This site poses a problem of mixed chemistry: its beta strands expose small and nonpolar residues beside charged and polar ones, and a binder has to accommodate them all. The target is a PilZ domain-containing protein from Hyphomicrobiales, and its partner is a helical minibinder of 78 residues. All structures and binding effects here are computed, not measured.

Target sequence: MDDKRSDTRRRVLKAGTIAFGGGGISCTVRNLSEGGAALDVASPLGIPEQFDLMVEAEALSRPCQVIWRKERRIGVAFR

Starting binder: MSEVDQLEAFFKKQNLKAYNKMKPYIKRMVRLYKERDLKELKKLRKKLKKIANKGTYRAIEVMLFFIDDRIEELEAEQ

Problem: I'm tempted to drop the mutant combining glutamate 61 to tyrosine with aspartate 68 to lysine. Would I miss a better predicted binder?

Solution: No, predicted binding declines. In the starting binder's fourth helix, Glu61 sits near the like-charged target Glu34, and the backbone of binder Asp68 hydrogen-bonds to target Arg9. The mutant cannot be placed reliably on the target, and neither swap can be blamed alone.

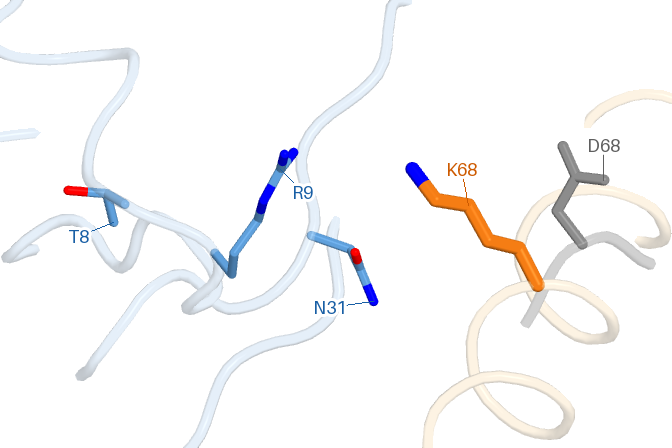
Aspartate 68 to lysine beside target Thr8, Arg9 and Asn31, with the old side chain gray, the new one orange and target residues blue. These views use one predicted model apiece and draw its polar contacts as dashes; the description keeps to bonds found in a majority of the models.

Problem: Does arginine 58 to lysine gain or lose predicted affinity?

Solution: Neither, so arginine stays. From helix 4, binder Arg58 hydrogen-bonds to the backbones of target Glu34 and Phe78, but lies near the positive target Arg62. Lysine keeps the Phe78 bond and rests against target Arg79. Losing a bond may be offset by escaping a like charge.

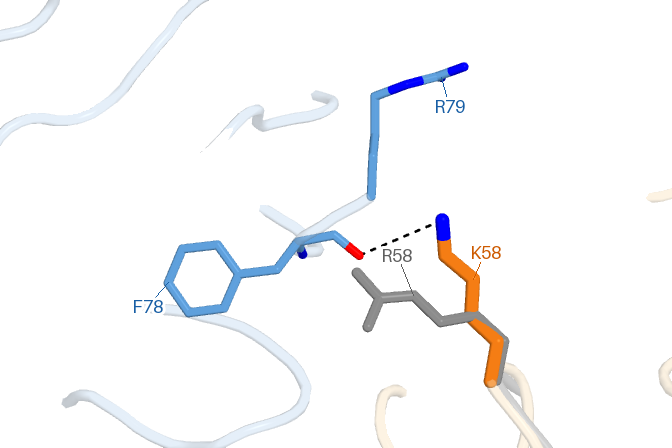
Arginine 58 to lysine beside target Phe78 and Arg79, with the old binder overlaid on the new pose.

Problem: In the model, does valine 62 to leucine tighten or loosen the complex?

Solution: It loosens the modelled complex. Binder Val62, in helix 4, packs against target Ala77. Leucine is also nonpolar, just larger, but this mutant's placement is too uncertain for contacts to explain the loss.

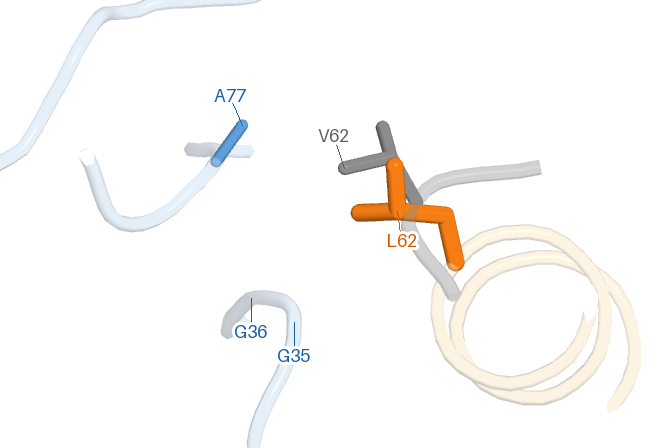
Valine 62 to leucine beside target Gly35, Gly36 and Ala77.

Problem: I'm deciding whether to order phenylalanine 10 to proline. Is it expected to bind better or worse than the best design so far?

Solution: Worse; predicted binding drops. Binder Phe10 reaches from helix 1 to target Gln65, Ile67 and Ala77. The mutant has no dependable bound arrangement. Proline removes the ring and lacks the backbone NH needed within a helix, so both packing and local structure may suffer.

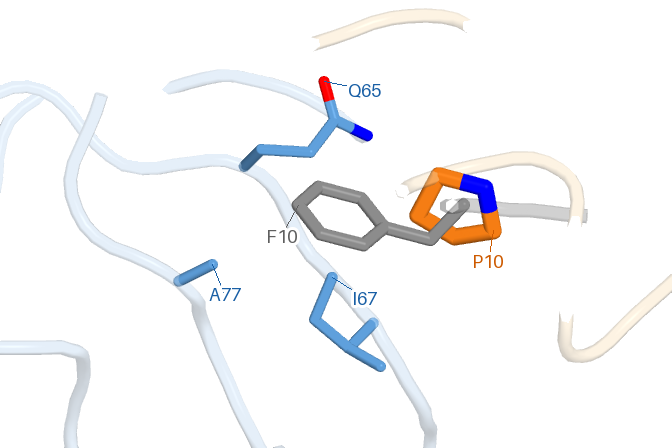
Phenylalanine 10 to proline, overlaid on the earlier pose, beside target Gln65, Ile67 and Ala77.

Problem: Would glutamine 14 to aspartate, together with tyrosine 57 to arginine, hurt predicted binding?

Solution: No, the pair is predicted to help, and both swaps carry forward. Position 14, in helix 1, makes no lasting target contact before or after. Tyr57 in helix 4 also makes none, whereas Arg57 forms a salt bridge with target Glu34. The binder shifts, and its Phe66 leaves target Ile67 and Gly75. The bridge may contribute, but neither swap is tested alone.

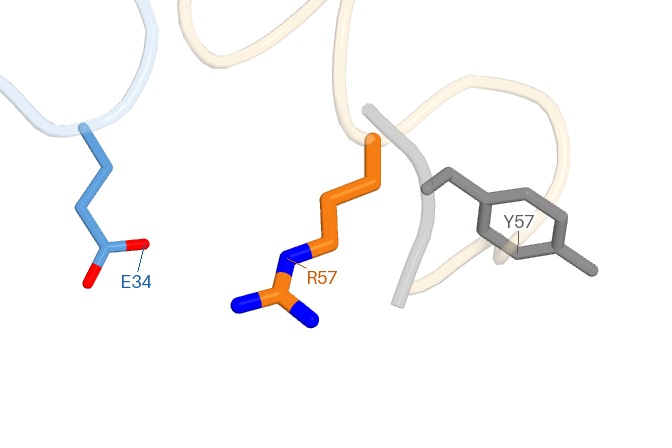
Tyrosine 57 to arginine beside target Glu34.

Problem: If I drop phenylalanine 65 to isoleucine from the panel, do I miss a better predicted binder?

Solution: Yes, it is predicted to bind better, so keep it. Both side chains reach from helix 4 to target Gly36, Ala37 and Ala38. Elsewhere, binder Glu61 now meets target Gly35, binder Val62 meets target Ile67, and binder Asp69 pairs with target Lys70. The smaller side chain may let the helix settle more snugly.

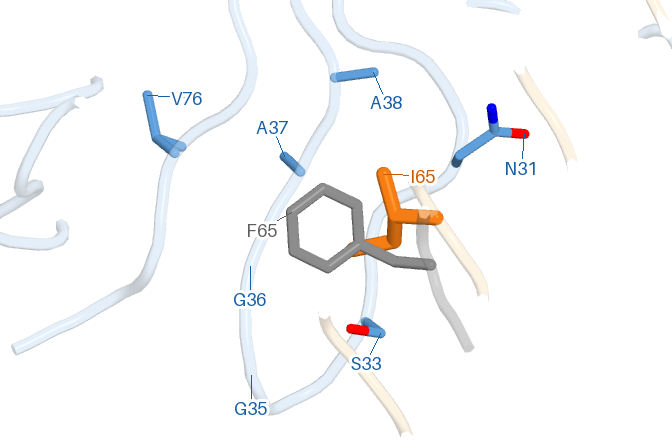
Phenylalanine 65 to isoleucine beside target Asn31, Gly36, Ala37 and Ala38.

Problem: Does glutamate 3 to proline tighten or loosen the modelled complex?

Solution: It tightens the modelled complex and is retained. Binder Glu3 touches target Trp68 and Lys70, forming a salt bridge with the latter. Proline keeps only the packing against Lys70, so the contacts don't explain the gain. This position is at the start of helix 1, where proline is generally better tolerated than in the middle.

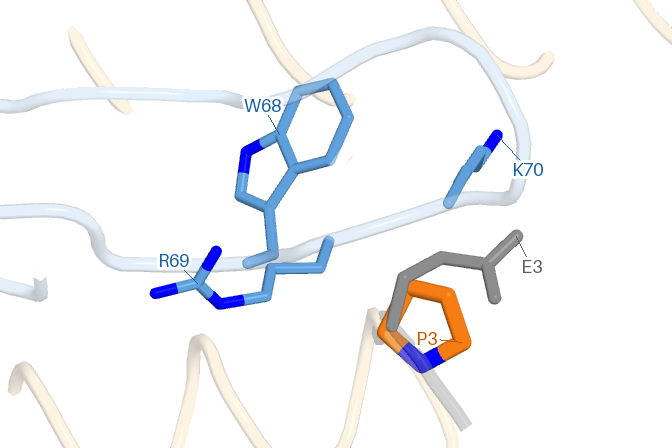
Glutamate 3 to proline beside target Trp68, Arg69 and Lys70.

Problem: Before I order isoleucine 65 to aspartate, should I expect better or worse binding than from the best design so far?

Solution: Worse, by prediction. Binder Ile65 covers target Asn31, Gly36, Ala37 and Ala38. Aspartate trades that packing for a salt bridge with target Arg9 and a hydrogen bond to target Ser33. These polar links apparently cannot repay the loss of cover on a largely nonpolar patch.

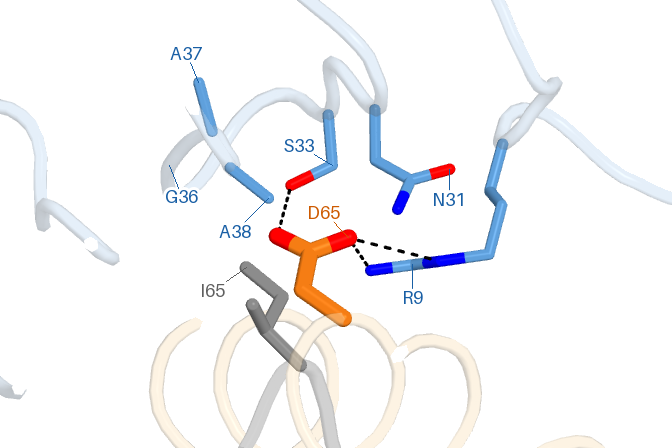
Isoleucine 65 to aspartate beside target Arg9, Asn31, Ser33 and Gly36 through Ala38.

Problem: In the present design, would arginine 58 to lysine hurt predicted binding?

Solution: No real effect is predicted, and arginine stays. Either side chain hydrogen-bonds to the backbone of target Phe78, which suggests that both are long enough to deliver a donor there.

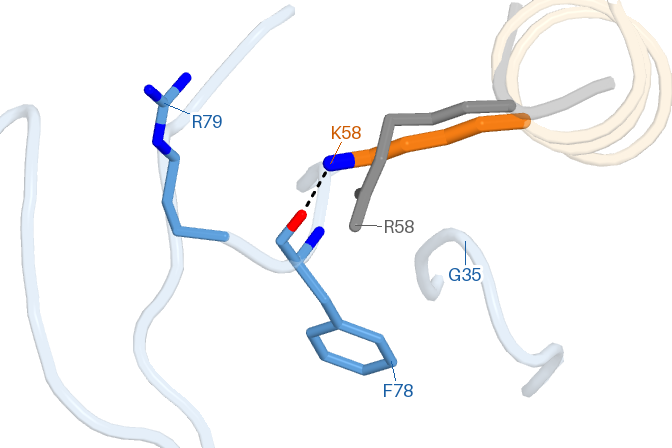
Arginine 58 to lysine beside target Gly35, Phe78 and Arg79, with the old binder overlaid on the new pose.

Problem: Would leaving out glutamate 61 to lysine mean missing a better predicted binder?

Solution: No, leave it out; predicted binding declines. Binder Glu61 lies against target Ser33, Glu34 and Gly35 and hydrogen-bonds to the Gly35 backbone. Lysine replaces all this with a salt bridge to Glu34. Pairing opposite charges looks attractive, but the fit against this loop seems to be worth more.

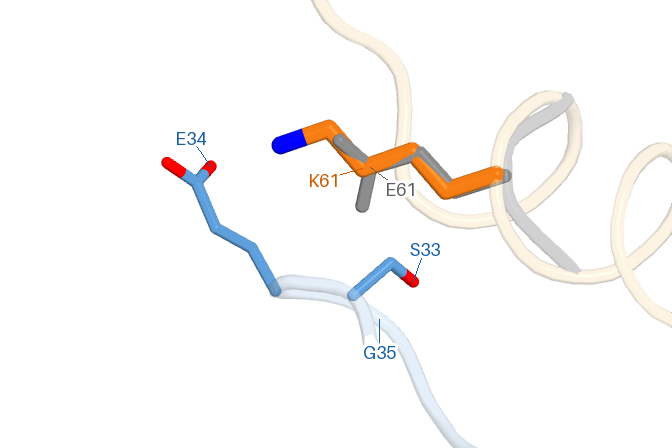
Glutamate 61 to lysine beside target Ser33, Glu34 and Gly35.

Problem: Made in the best design so far, does valine 62 to leucine gain or lose predicted affinity?

Solution: It gains predicted affinity and carries forward. Binder Val62 only grazes target Gly35, Ile67 and Ala77, while the longer leucine packs against Ile67 and Ala77. The same swap fares worse in the starting binder, so the intervening changes may have left a gap that leucine can now fill.

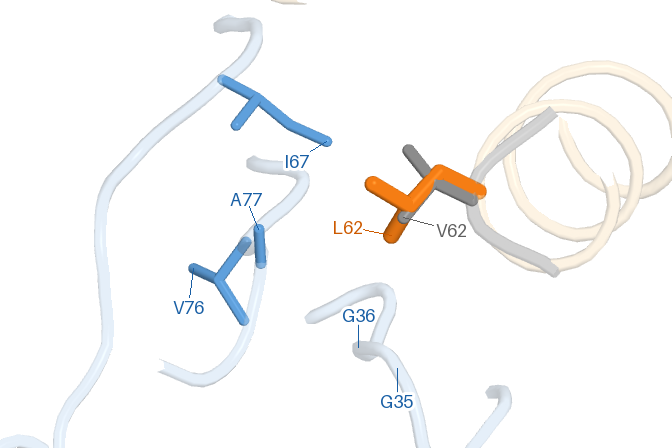
Valine 62 to leucine beside target Gly35, Gly36, Ile67, Val76 and Ala77.

Problem: In the model, does isoleucine 65 to glutamate tighten or loosen the complex?

Solution: It loosens the modelled complex. Glutamate hydrogen-bonds to target Ser33 but gives up isoleucine's contacts with target Asn31 and Gly36 through Ala38. As with aspartate, a carboxylate seems poorly suited here, probably because it is costly to strip of water.

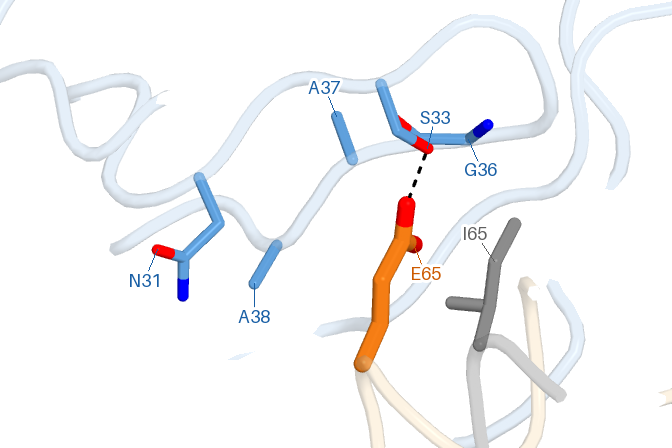
Isoleucine 65 to glutamate beside target Asn31, Ser33 and Gly36 through Ala38.

Problem: I'm considering alanine 59 to glutamine plus aspartate 69 to asparagine. Is predicted binding better or worse than for the best design so far?

Solution: Neither; the prediction is about the same, and neither helix 4 swap is kept. Position 59 has no consistent target contact in either form. Binder Asp69 touches target Trp68 and forms salt bridges with target Lys70 and Arg73. Asparagine packs against Trp68 and Arg73 and hydrogen-bonds to the latter, perhaps compensating for the lost bridges.

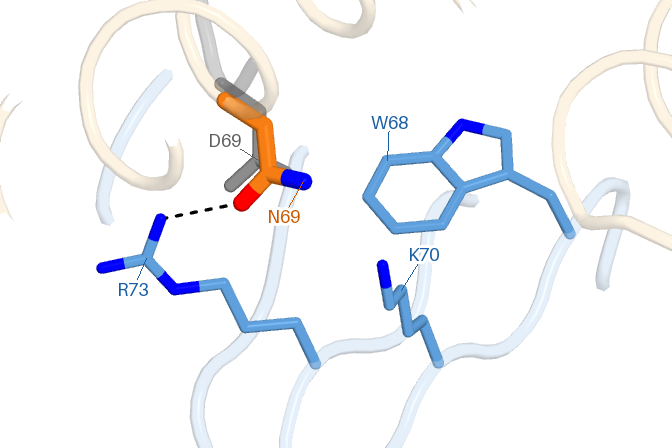
Aspartate 69 to asparagine beside target Trp68, Lys70 and Arg73.

Problem: Would glutamine 6 to arginine hurt the binder's predicted hold on the target?

Solution: No, little effect is expected, and glutamine stays. From helix 1, Gln6 leans on target Trp68 and hydrogen-bonds to the backbone of target Arg69. Arginine instead pairs with target Glu49 while approaching the positive Arg69. Binder Arg57 also gains a bridge to target Glu34, and binder Glu61 a contact with target Ser33. Gains and losses appear to cancel.

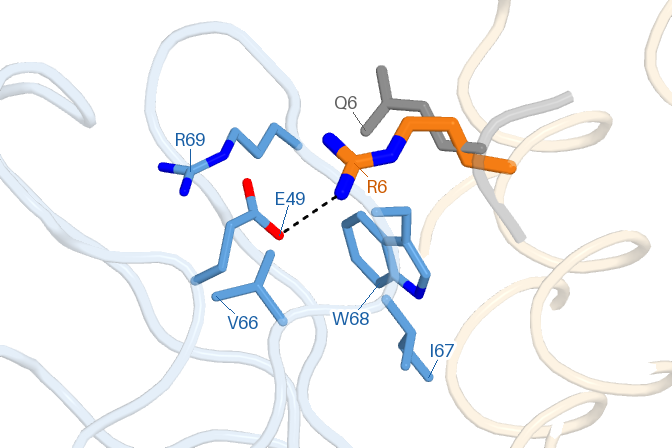
Glutamine 6 to arginine beside target Glu49, Trp68 and Arg69.

Problem: I'm tempted to skip leucine 7 to valine. Would I miss a better predicted binder?

Solution: No, it is predicted to bind about the same, so leucine stays. Both side chains reach from helix 1 to target Ile67 and Trp68, suggesting that the shorter one supplies enough nonpolar surface.

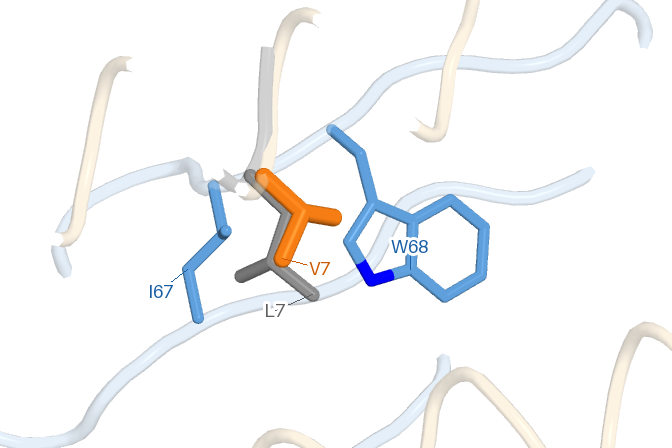
Leucine 7 to valine beside target Ile67 and Trp68.

Problem: Does aspartate 69 to asparagine on its own gain or lose predicted affinity?

Solution: Neither; predicted affinity is essentially unchanged, and aspartate stays. The bridges to target Lys70 and Arg73 again give way to packing and a hydrogen bond with Arg73, while contact with target Trp68 persists. Binder Glu73 also settles against target Lys70. A charge at binder position 69 thus seems optional.

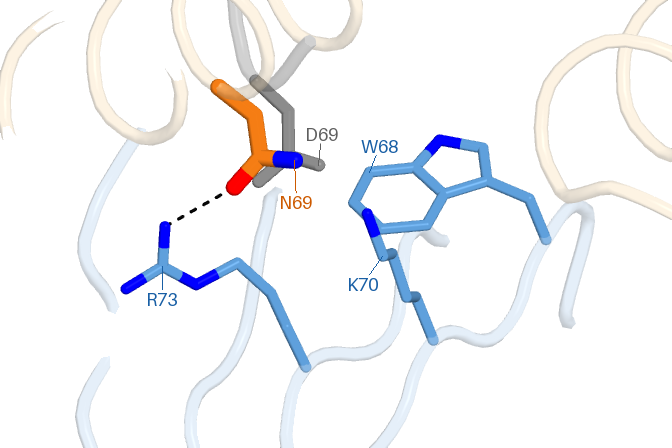
Aspartate 69 to asparagine, with target Trp68, Lys70 and Arg73.

Problem: Do proline 3 to tyrosine and glutamate 72 to serine together tighten or loosen the modelled complex?

Solution: They loosen it greatly in the model. Tyrosine extends proline's contact with target Lys70 to target Trp68 and Arg69, but binder Gln6 loses its hold on those two residues. In helix 4, serine gives up Glu72's salt bridges with target Arg30 and Arg73 and finds no regular partner. Either swap, or both, could be responsible.

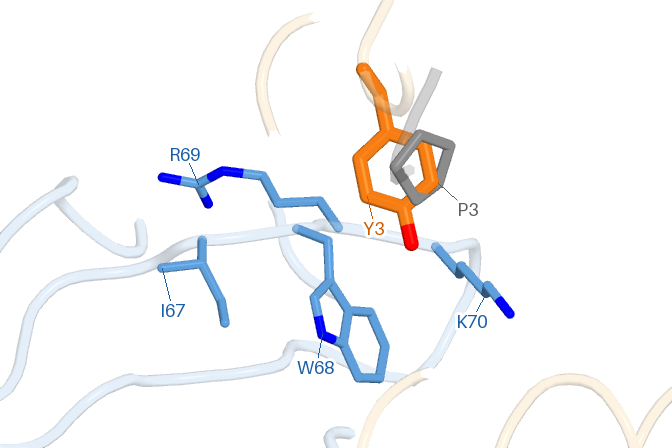
Proline 3 to tyrosine beside target Ile67, Trp68, Arg69 and Lys70, with the old binder overlaid on the new pose.

Problem: I might order phenylalanine 66 to tryptophan with aspartate 68 to leucine. Is this mutant predicted to bind better or worse than the best design so far?

Solution: Far worse; predicted binding drops sharply. Both swaps lie in helix 4. Either ring at position 66 meets target Trp68. Binder Asp68 only brushes target Arg11 and Asn31, whereas leucine packs against Asn31, which binder Ile65 then no longer touches. Added bulk may unseat the helix, but these modest contact changes neither explain so large a loss nor single out one swap.

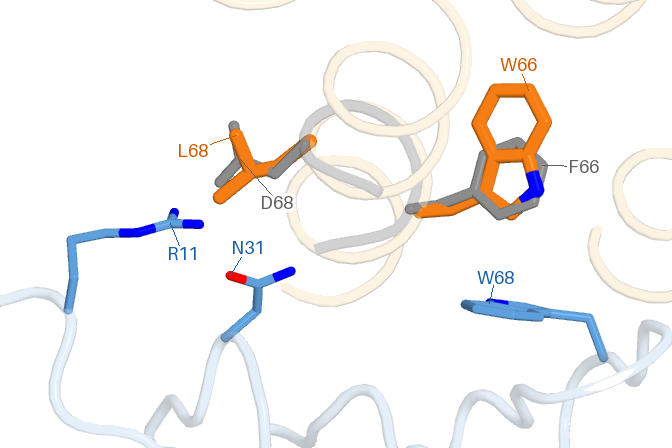
Aspartate 68 to leucine and phenylalanine 66 to tryptophan beside target Arg11, Asn31 and Trp68.

The best design overall carries glutamate 3 to proline, glutamine 14 to aspartate, tyrosine 57 to arginine, valine 62 to leucine and phenylalanine 65 to isoleucine. It is predicted to bind far better than the starting binder, and its interface is modelled with confidence.

Final binder: MSPVDQLEAFFKKDNLKAYNKMKPYIKRMVRLYKERDLKELKKLRKKLKKIANKGTRRAIELMLIFIDDRIEELEAEQ

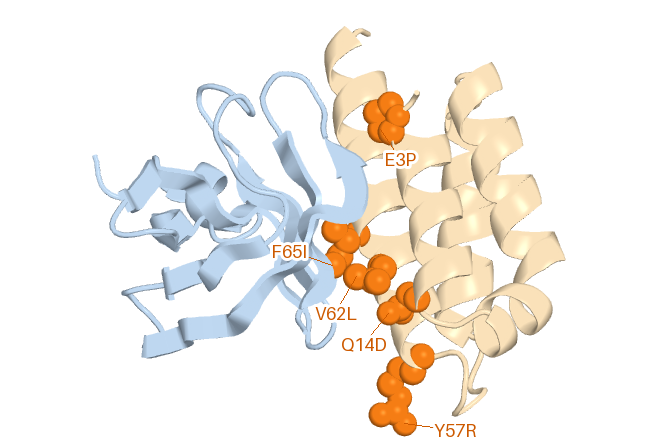
The whole final complex, with the target pale blue, the binder pale orange and side chains that differ from the start as orange spheres.

For this target, the predictions favor a nonpolar center built from helices 1 and 4. Binder Phe10 and Leu62 cover target Ile67 and Ala77, while binder Leu7 and Phe66 meet target Trp68. Valine also serves at position 7, and leucine at 62 helps only in the later design. Over target Gly36 through Ala38, binder position 65 does better with isoleucine than with phenylalanine or either acid.

Around that center, the predictions favor side chains that hydrogen-bond to the target's backbone: arginine or lysine at 58 for target Phe78, and glutamate at 61 for target Gly35. Binder Gln6 does likewise with target Arg69, though arginine fares similarly through other contacts. Binder Asp69, Glu72 and Glu73 face the target's basic Arg30, Lys70 and Arg73, with asparagine acceptable at 69. Proline suits binder position 3, and the binder's Asp14 and Arg57 are favored as a pair, although neither holds a steady contact in the final model.

The predictions argue against proline at binder position 10, lysine at 61 and a negative charge at 65. They also disfavor three combinations whose members are untested alone: binder Tyr61 with Lys68 and, much more strongly, Tyr3 with Ser72 and Trp66 with Leu68.